Designing a nanobody against a bacterial ester cyclase

The target is a bacterial ester cyclase: MHPNEMLVRRWFQEVWNERRLEAADELLCEDCAATDLHSGAGRSREEMKQLCTRLQQAIPDITFTVEEVLAADDRVALRWRARGSAAGPAGPVPVDIGGLSFAHIEGGRATRIWDAWDKLGLLQQLGHIPRELDPAAML

The starting nanobody, numbered sequentially rather than by an antibody scheme, is: QVQLVESGGGLVQPGGSLRLSCAASRSISNIEYAGWYRQAPGKERESVASHLPGGITYYADSVKGRFTISRDNAKNTVYLQMNSLKPEDTAVYYCTTLDLDKFEYSWGQGTQVTVSS

The predicted pose of the binder on its target:
Amino acid sequence: MHPNEMLVRRWFQEVWNERRLEAADELLCEDCAATDLHSGAGRSREEMKQLCTRLQQAIPDITFTVEEVLAADDRVALRWRARGSAAGPAGPVPVDIGGLSFAHIEGGRATRIWDAWDKLGLLQQLGHIPRELDPAAML
Amino acid sequence: QVQLVESGGGLVQPGGSLRLSCAASRSISNIEYAGWYRQAPGKERESVASHLPGGITYYADSVKGRFTISRDNAKNTVYLQMNSLKPEDTAVYYCTTLDLDKFEYSWGQGTQVTVSS
């Protein structure tokens, strides 16, 4: 297994699944920048730890599965899923959301991360917007 | 966490109007979703109106053309303008916001709307 593939698998398993936030200090550079491609929001390593905490508070049973990883040199691309039970309008709602990430890794630590995940699908699964959308309404 | 407080409910005659307000305890300018739900006695809570980035809105079929969702980011407030009210609009109305970048999901405690002669 490529070392950089192992790094991204540890990131999801140790930090996001097992809540070992201190592992982020081993896996991400201090000045690591993570970008949400949908909103353009940038996050520091410490902001990623805060995000992990808030997600686990919102969806306490959230579990991430790494589906496929392509690692070459200092670059990693992966697809993943997140599953759990979110609080919905009429009680708990199962959610199952796919995502893609791209990362630059130097010296055994991530330096840049780009994430895209199905925010629209989450809103649909929560019942906040219709599952069948009028494309004109999205414009 | 964001706290949401609804106001503006009350008793109104059929054909009347009400404007509901949902005050947020801090900035809502970066949220992905704000919405209004309602729950009538003996029924499940249902979506009424949704407000997404870019001014995109959705409405339940039963309220289209009568209700308008809006927000004022300077006042951290989400509004529901309710016109041509009908007895079947009688419900507790709830405000909700979802910030997907911060994973903050909030609900208000609700405000009663009663449409009766």
């Amino acid at each position: 297994m490529h070392p950089n593939e192992m790094l991204v698998r540890r990131w999801f398993q140790e930090v996001w699944n097992e809540r070992r936030l201190e592992a982020a200090d081993e896996l991400l550079c201090e000045d690591c920048a993570a970008t949400d491609l949908h909103s353009g929001a940038g996050r520091s390593r410490e902001e990623m730890k805060q995000l992990c905490t808030r997600l686990q508070q919102a969806i306490p049973d959230i579990t991430f599965t790494v589906e496929e990883v392509l690692a070459a040199d200092d670059r990693v691309a992966l697809r993943w899923r997140a599953r759990g039970s979110a609080a919905g309008p009429a009680g708990p709602v199962p959610v199952d959301i796919g995502g893609l990430s791209f990362a630059h890794i130097e010296g055994g630590r991530a330096t840049r991360i780009w994430d895209a995940w199905d925010k629209l699908g989450l809103l649909q699964q929560l019942g906040h917007i219709p599952r069948e959308l009028d494309p004109a309404a999205m414009l | 966490q964001v706290q949401l407080v609804e106001s503006g409910g009350g008793l109104v005659q059929p054909g009347g109007s009400l404007r509901l307000s949902c005050a947020a305890s801090r900035s809502i300018s970066n949220i992905e979703y704000a919405g209004w739900y309602r729950q009538a006695p003996g029924k499940e809570r249902e979506s009424v109106a949704s407000h997404l980035p870019g001014g995109i809105t959705y409405y339940a079929d039963s309220v289209k053309g009568r209700f308008t969702i809006s927000r004022d980011n300077a006042k951290n407030t989400v509004y529901l303008q309710m016109n041509s009210l009908k007895p079947e609009d009688t419900a507790v109305y709830y405000c909700t916001t979802l910030d997907l970048d911060k994973f903050e999901y909030s609900w208000g405690q609700g405000t009663q709307v009663t449409v009766s002669s």

All structures here are computed models, and the binding outcomes drawn from them are predictions, not measurements.

Problem: What does Y58K+E104D+Y105N do to the starting nanobody?

Solution: It is predicted to diminish binding. In CDR2, Tyr58 lies against target Ile129, Pro130, Leu133 and Ala137, whereas lysine reaches only Pro130. In CDR3, Asn105 gives up the tyrosine's packing and hydrogen bond with target His128, while position 104 has little contact either way. The loss of aromatic surface is a likely cause, though the edits cannot be separated.

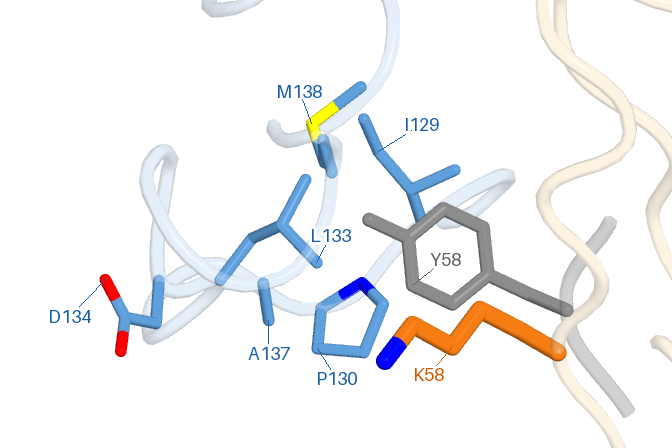
Y58K near target Ile129, Pro130 and Leu133, with the old side chain gray, the new one orange and target residues blue. In every panel, a dashed line is a polar contact in that particular model; the description keeps to bonds found in a majority of the models.

Problem: How does Y33E+Y58R compare with the same parent sequence?

Solution: It comes out far behind in the prediction. The mutant has no reliable modelled placement, so only the old contacts offer clues. Tyr33 in CDR1 touches target Leu123 and hydrogen-bonds to His128, and binder Tyr58 covers a nonpolar patch. Charged side chains probably suit these surfaces poorly.

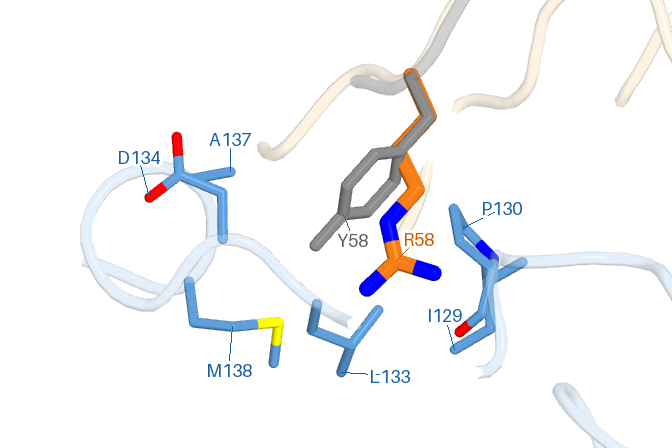
Y58R, overlaid on the parent's pose, beside target Ile129, Pro130 and Leu133.

Problem: What follows from S50Q+L52I+T96D?

Solution: Predicted binding diminishes. In CDR2, Gln50 keeps serine's hydrogen bond to the backbone of target His128 and adds packing, and Asp96 in CDR3 also bonds to that histidine. However, binder Ile52 only grazes target Ile129, where leucine rested, and framework Tyr37 loses its bond to the backbone of target Gly127. The new contacts may come at the expense of the existing fit.

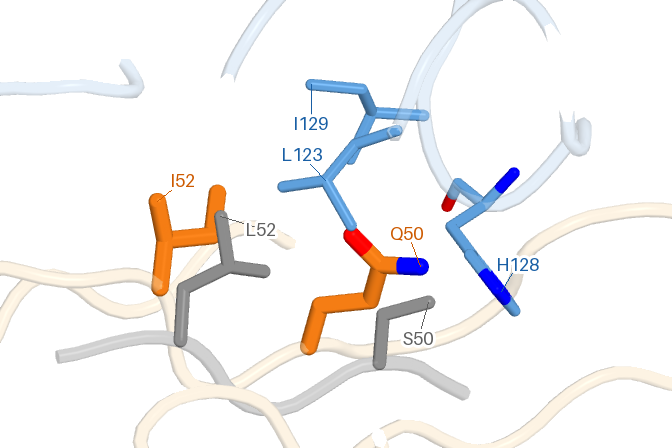
S50Q+L52I with target Leu123, His128 and Ile129.

Problem: What is the effect of L100D in CDR3?

Solution: The edit is predicted to diminish binding sharply. Leu100 nestles against target Trp117, Lys119 and Leu123, and with aspartate there the complex cannot be modelled with confidence. The nearby lysine might look like a partner for an acid, but this spot appears to need nonpolar bulk, which can lie along the hydrocarbon part of a lysine too.

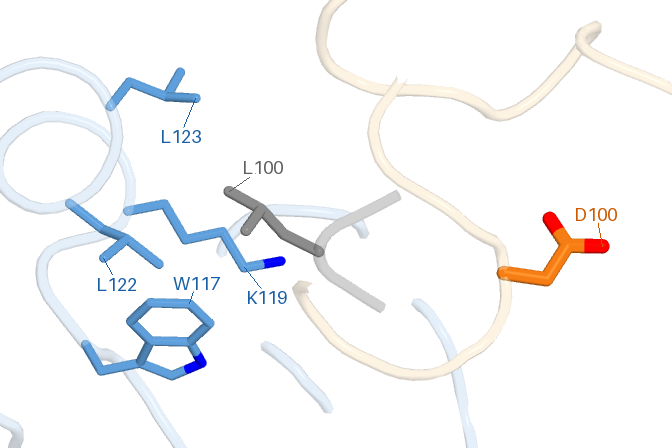
L100D, superimposed on the parent's pose, among target Trp117, Lys119, Leu122 and Leu123.

Problem: How does S50V in CDR2 fare?

Solution: This mutant falls behind in the prediction. Valine touches target Ile129 but has no hydroxyl to bond to the His128 backbone. Binder Lys102 also loses its backbone hydrogen bond to target Arg54. A small polar side chain seems to suit position 50.

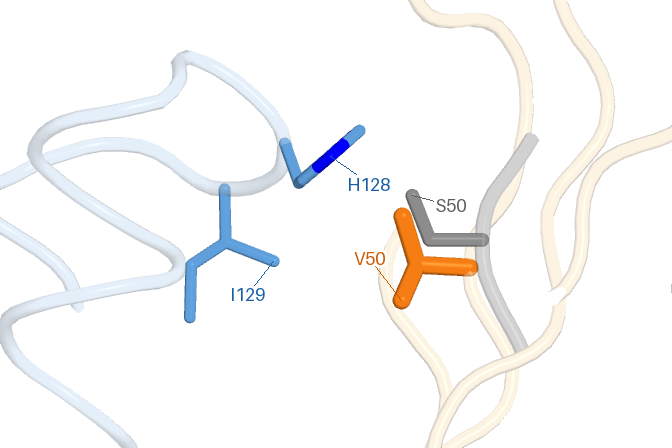
S50V beside target His128 and Ile129.

Problem: What happens with N30S+A34V+Y58F?

Solution: The combination is predicted to boost binding, and it becomes the parent sequence. Phe58 keeps the ring against target Ile129, Pro130 and Leu133 and meets Met138 in place of Ala137, while binder Leu52 gains contact with target Leu123. Dropping the hydroxyl plausibly suits this greasy patch. Positions 30 and 34 in CDR1 make no lasting target contact before or after, but they could shape the loop, so no single edit can take the credit.

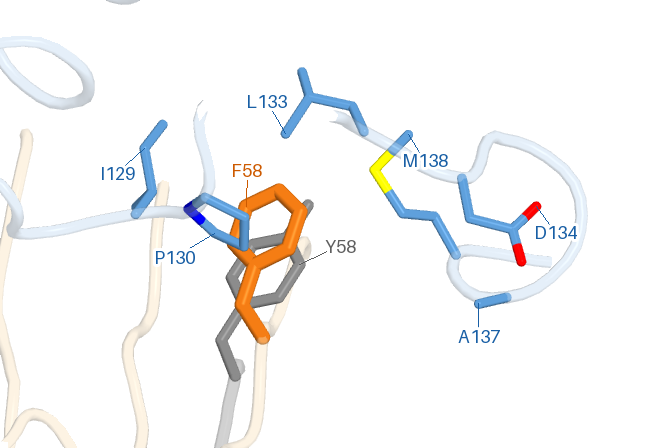
Y58F with target Ile129, Pro130, Leu133, Ala137 and Met138.

Problem: Where does I56L+F58Q+L100F stand against this parent sequence?

Solution: It comes out behind in the prediction. Leu56 in CDR2 adds target Leu139 to its contact with Met138, and binder Phe100 adds target Leu122. Against that, Gln58 lets go of target Leu133 and Met138, and binder Asp101 loses its hydrogen bond to target Ser39 and its salt bridge with Lys119. These losses may outweigh the extra packing.

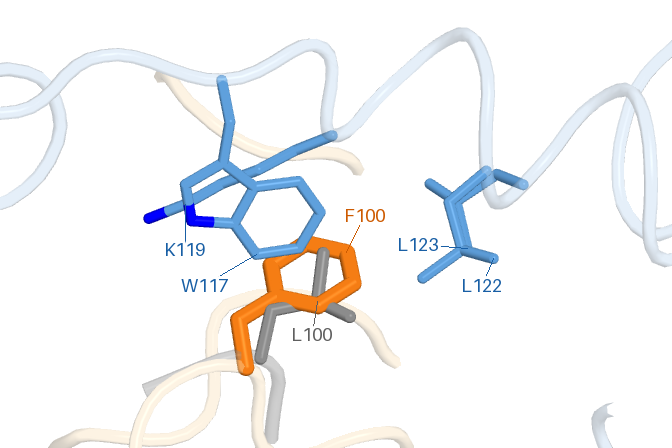
L100F among target Trp117, Lys119, Leu122 and Leu123.

Problem: What does K102D+F103E do in CDR3?

Solution: Binding is predicted to diminish. Asp102 trades a backbone hydrogen bond to target Arg54 for salt bridges with Arg43 and Arg54, which looks attractive. Binder Glu103, though, sits against target Leu51, Leu55 and Trp117, just as the phenylalanine does. Burying a charge among those nonpolar side chains probably costs more than the salt bridges return.

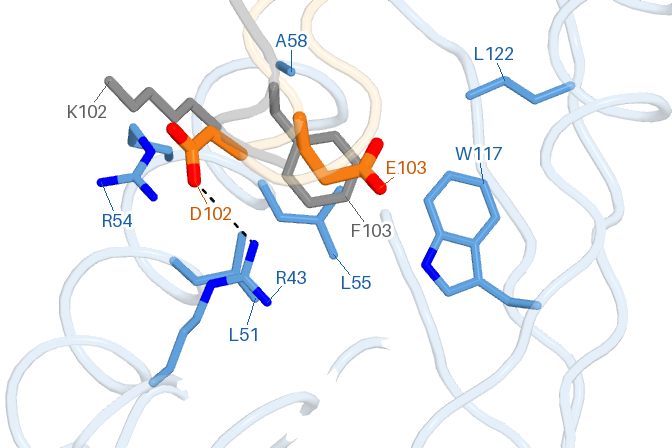
K102D+F103E near target Arg43, Leu51, Arg54, Leu55 and Trp117.

Problem: How about D101G+F103M in the same loop?

Solution: The prediction puts it behind the parent sequence. Although close to the like charge of target Asp36, binder Asp101 forms salt bridges with target Arg43 and Lys119, a hydrogen bond to Ser39 and a backbone hydrogen bond to Arg43. Glycine keeps none of these bonds. Binder Met103 holds on to target Leu55 and reaches Leu122, but leaves Leu51 and Trp117. Either edit could account for the drop.

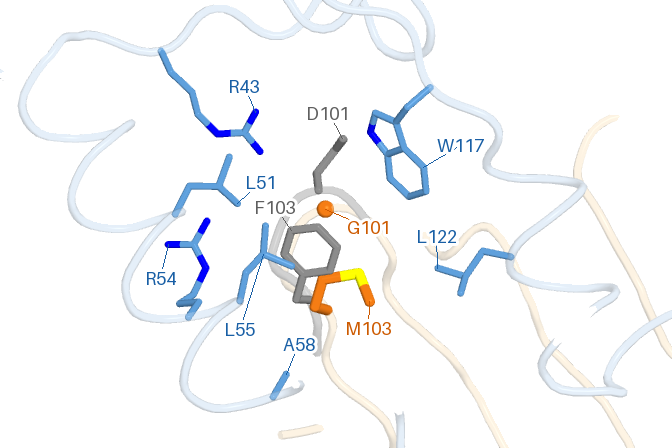
D101G+F103M with target Arg43, Leu51, Leu55, Trp117 and Leu122.

Problem: What comes of Y33F+F58Y+F103A?

Solution: These edits are predicted to diminish binding. Phe33 still rests on target Leu123 and His128 but lacks the hydroxyl that bonds to the histidine. Returning binder position 58 to tyrosine drops the contact with target Met138. The small Ala103 touches target Arg54 and Leu55 but no longer Leu51 or Trp117. Each edit gives something up, and their shares are unknown.

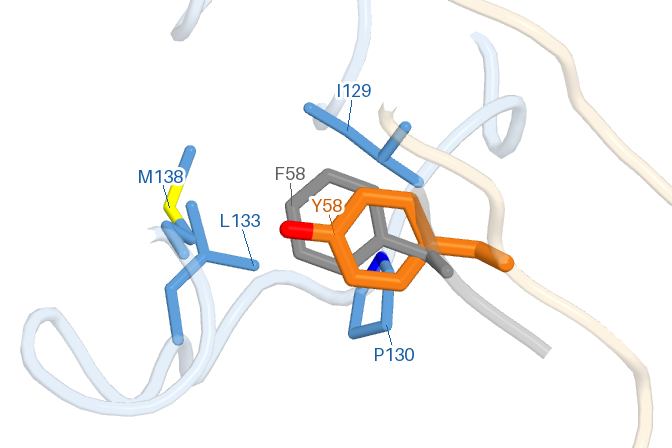
F58Y beside target Ile129, Pro130, Leu133 and Met138.

Problem: How does S50N+D101M compare?

Solution: It lands far behind in the prediction. Asn50 preserves the bond to the backbone of target His128 and adds packing there. Binder Met101 leans on target Asp36 and keeps the backbone hydrogen bond to Arg43, but both salt bridges and the bond to Ser39 vanish. Relief from the neighbouring negative charge seems a poor exchange for that polar network, although the asparagine may also contribute.

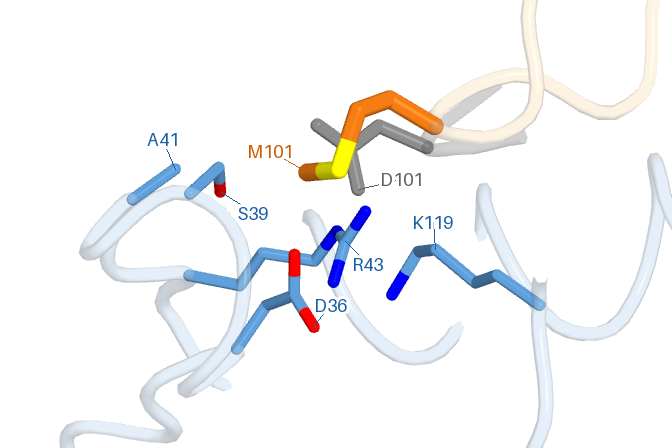
D101M among target Asp36, Ser39, Arg43 and Lys119.

Problem: What does I56V in CDR2 do?

Solution: Predicted binding stays about level, and the parent sequence keeps its isoleucine. Both side chains touch target Met138, so the extra carbon of isoleucine apparently adds little.

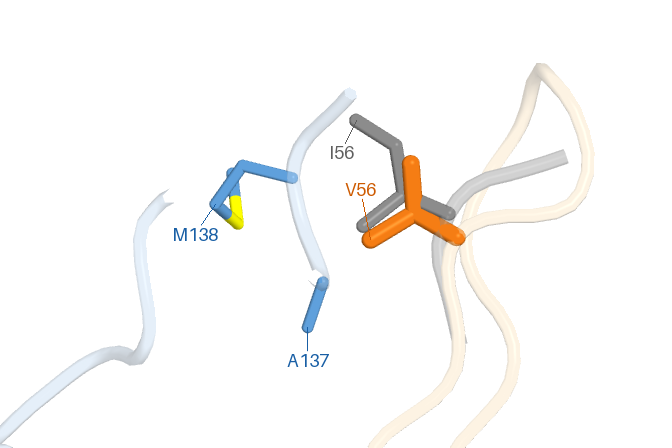
I56V next to target Ala137 and Met138.

Problem: What is the result of F58L+L100M?

Solution: The pair is predicted to diminish binding greatly. Leu58 retains only target Ile129, leaving Pro130, Leu133 and Met138, and binder Leu52 loses target Leu123. Met100 keeps the leucine's partners and adds target Leu122. The contacts point to position 58, where being hydrophobic may not suffice without the breadth of a ring, but a cost from the flexible methionine cannot be excluded.

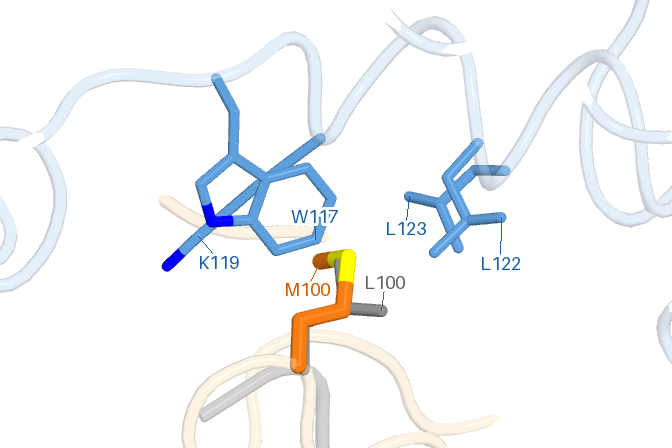
L100M with target Trp117, Lys119, Leu122 and Leu123.

Problem: How does K102R+E104D in CDR3 fare?

Solution: It comes out ahead in the prediction, and both edits join the parent sequence. Arg102 keeps the backbone hydrogen bond to target Arg54 and now also lies against that residue. Arginines can stack their flat ends despite sharing a charge, which might help here. Binder position 104 has no persistent target contact as either acid, so the contacts do not reveal its part.

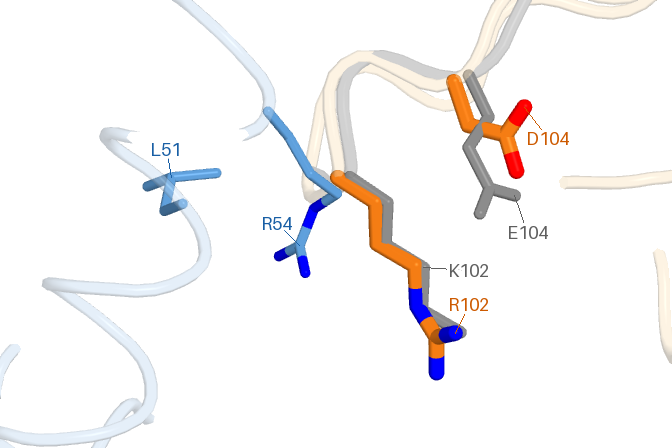
K102R+E104D near target Leu51 and Arg54.

Problem: What happens with P53K in CDR2?

Solution: This edit is predicted to boost binding and is carried forward. Proline makes no stable target contact, and lysine only brushes target Ser39, so direct contacts explain little. Elsewhere, binder Glu32 gains packing and a hydrogen bond with target His38, and binder Tyr105 reaches target Gly88, while binder Leu100 loses target Leu123. Replacing the rigid proline may let the loops settle differently.

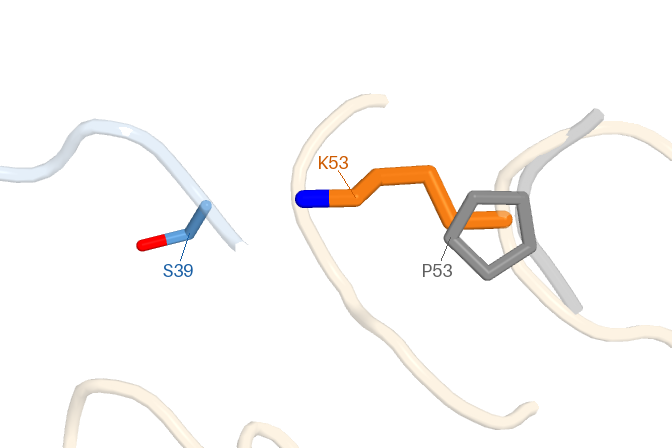
P53K beside target Ser39.

The best design overall carries N30S+A34V+P53K+Y58F+K102R+E104D. It comes out far ahead of the starting nanobody in the prediction, with a confidently modelled interface. Its sequence is: QVQLVESGGGLVQPGGSLRLSCAASRSISSIEYVGWYRQAPGKERESVASHLKGGITFYADSVKGRFTISRDNAKNTVYLQMNSLKPEDTAVYYCTTLDLDRFDYSWGQGTQVTVSS

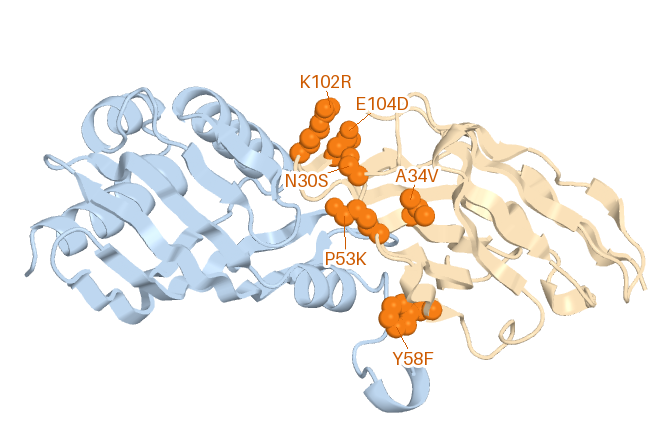
The whole final complex, with the target pale blue, the binder pale orange and the side chains that differ from the start as orange spheres.

Against this target, the predictions favor nonpolar side chains on two patches. Binder Phe58 spreads over target Ile129, Pro130, Leu133 and Met138, with isoleucine or valine at binder position 56 also touching that methionine. Binder Leu100 and Phe103 meet at target Trp117, and the phenylalanine extends across target Leu51 and Leu55.

They also favor keeping two polar networks. Binder Asp101 supplies an acid for target Arg43, Lys119 and Ser39. Binder Tyr33, Tyr37 and Tyr105 offer target His128 both rings and hydrogen bonds, while the small Ser50 bonds to its backbone. Around these, the models prefer lysine to proline at binder position 53, and favor Arg102 paired with Asp104.

The predictions argue against an acid at binder position 100. Mutants with several edits also suggest avoiding charges or the loss of the ring at positions 33, 58 and 103, and the removal of Asp101. Added packing or salt bridges seem not to improve predicted binding when they come with a buried charge or disturb the existing hydrogen bonds.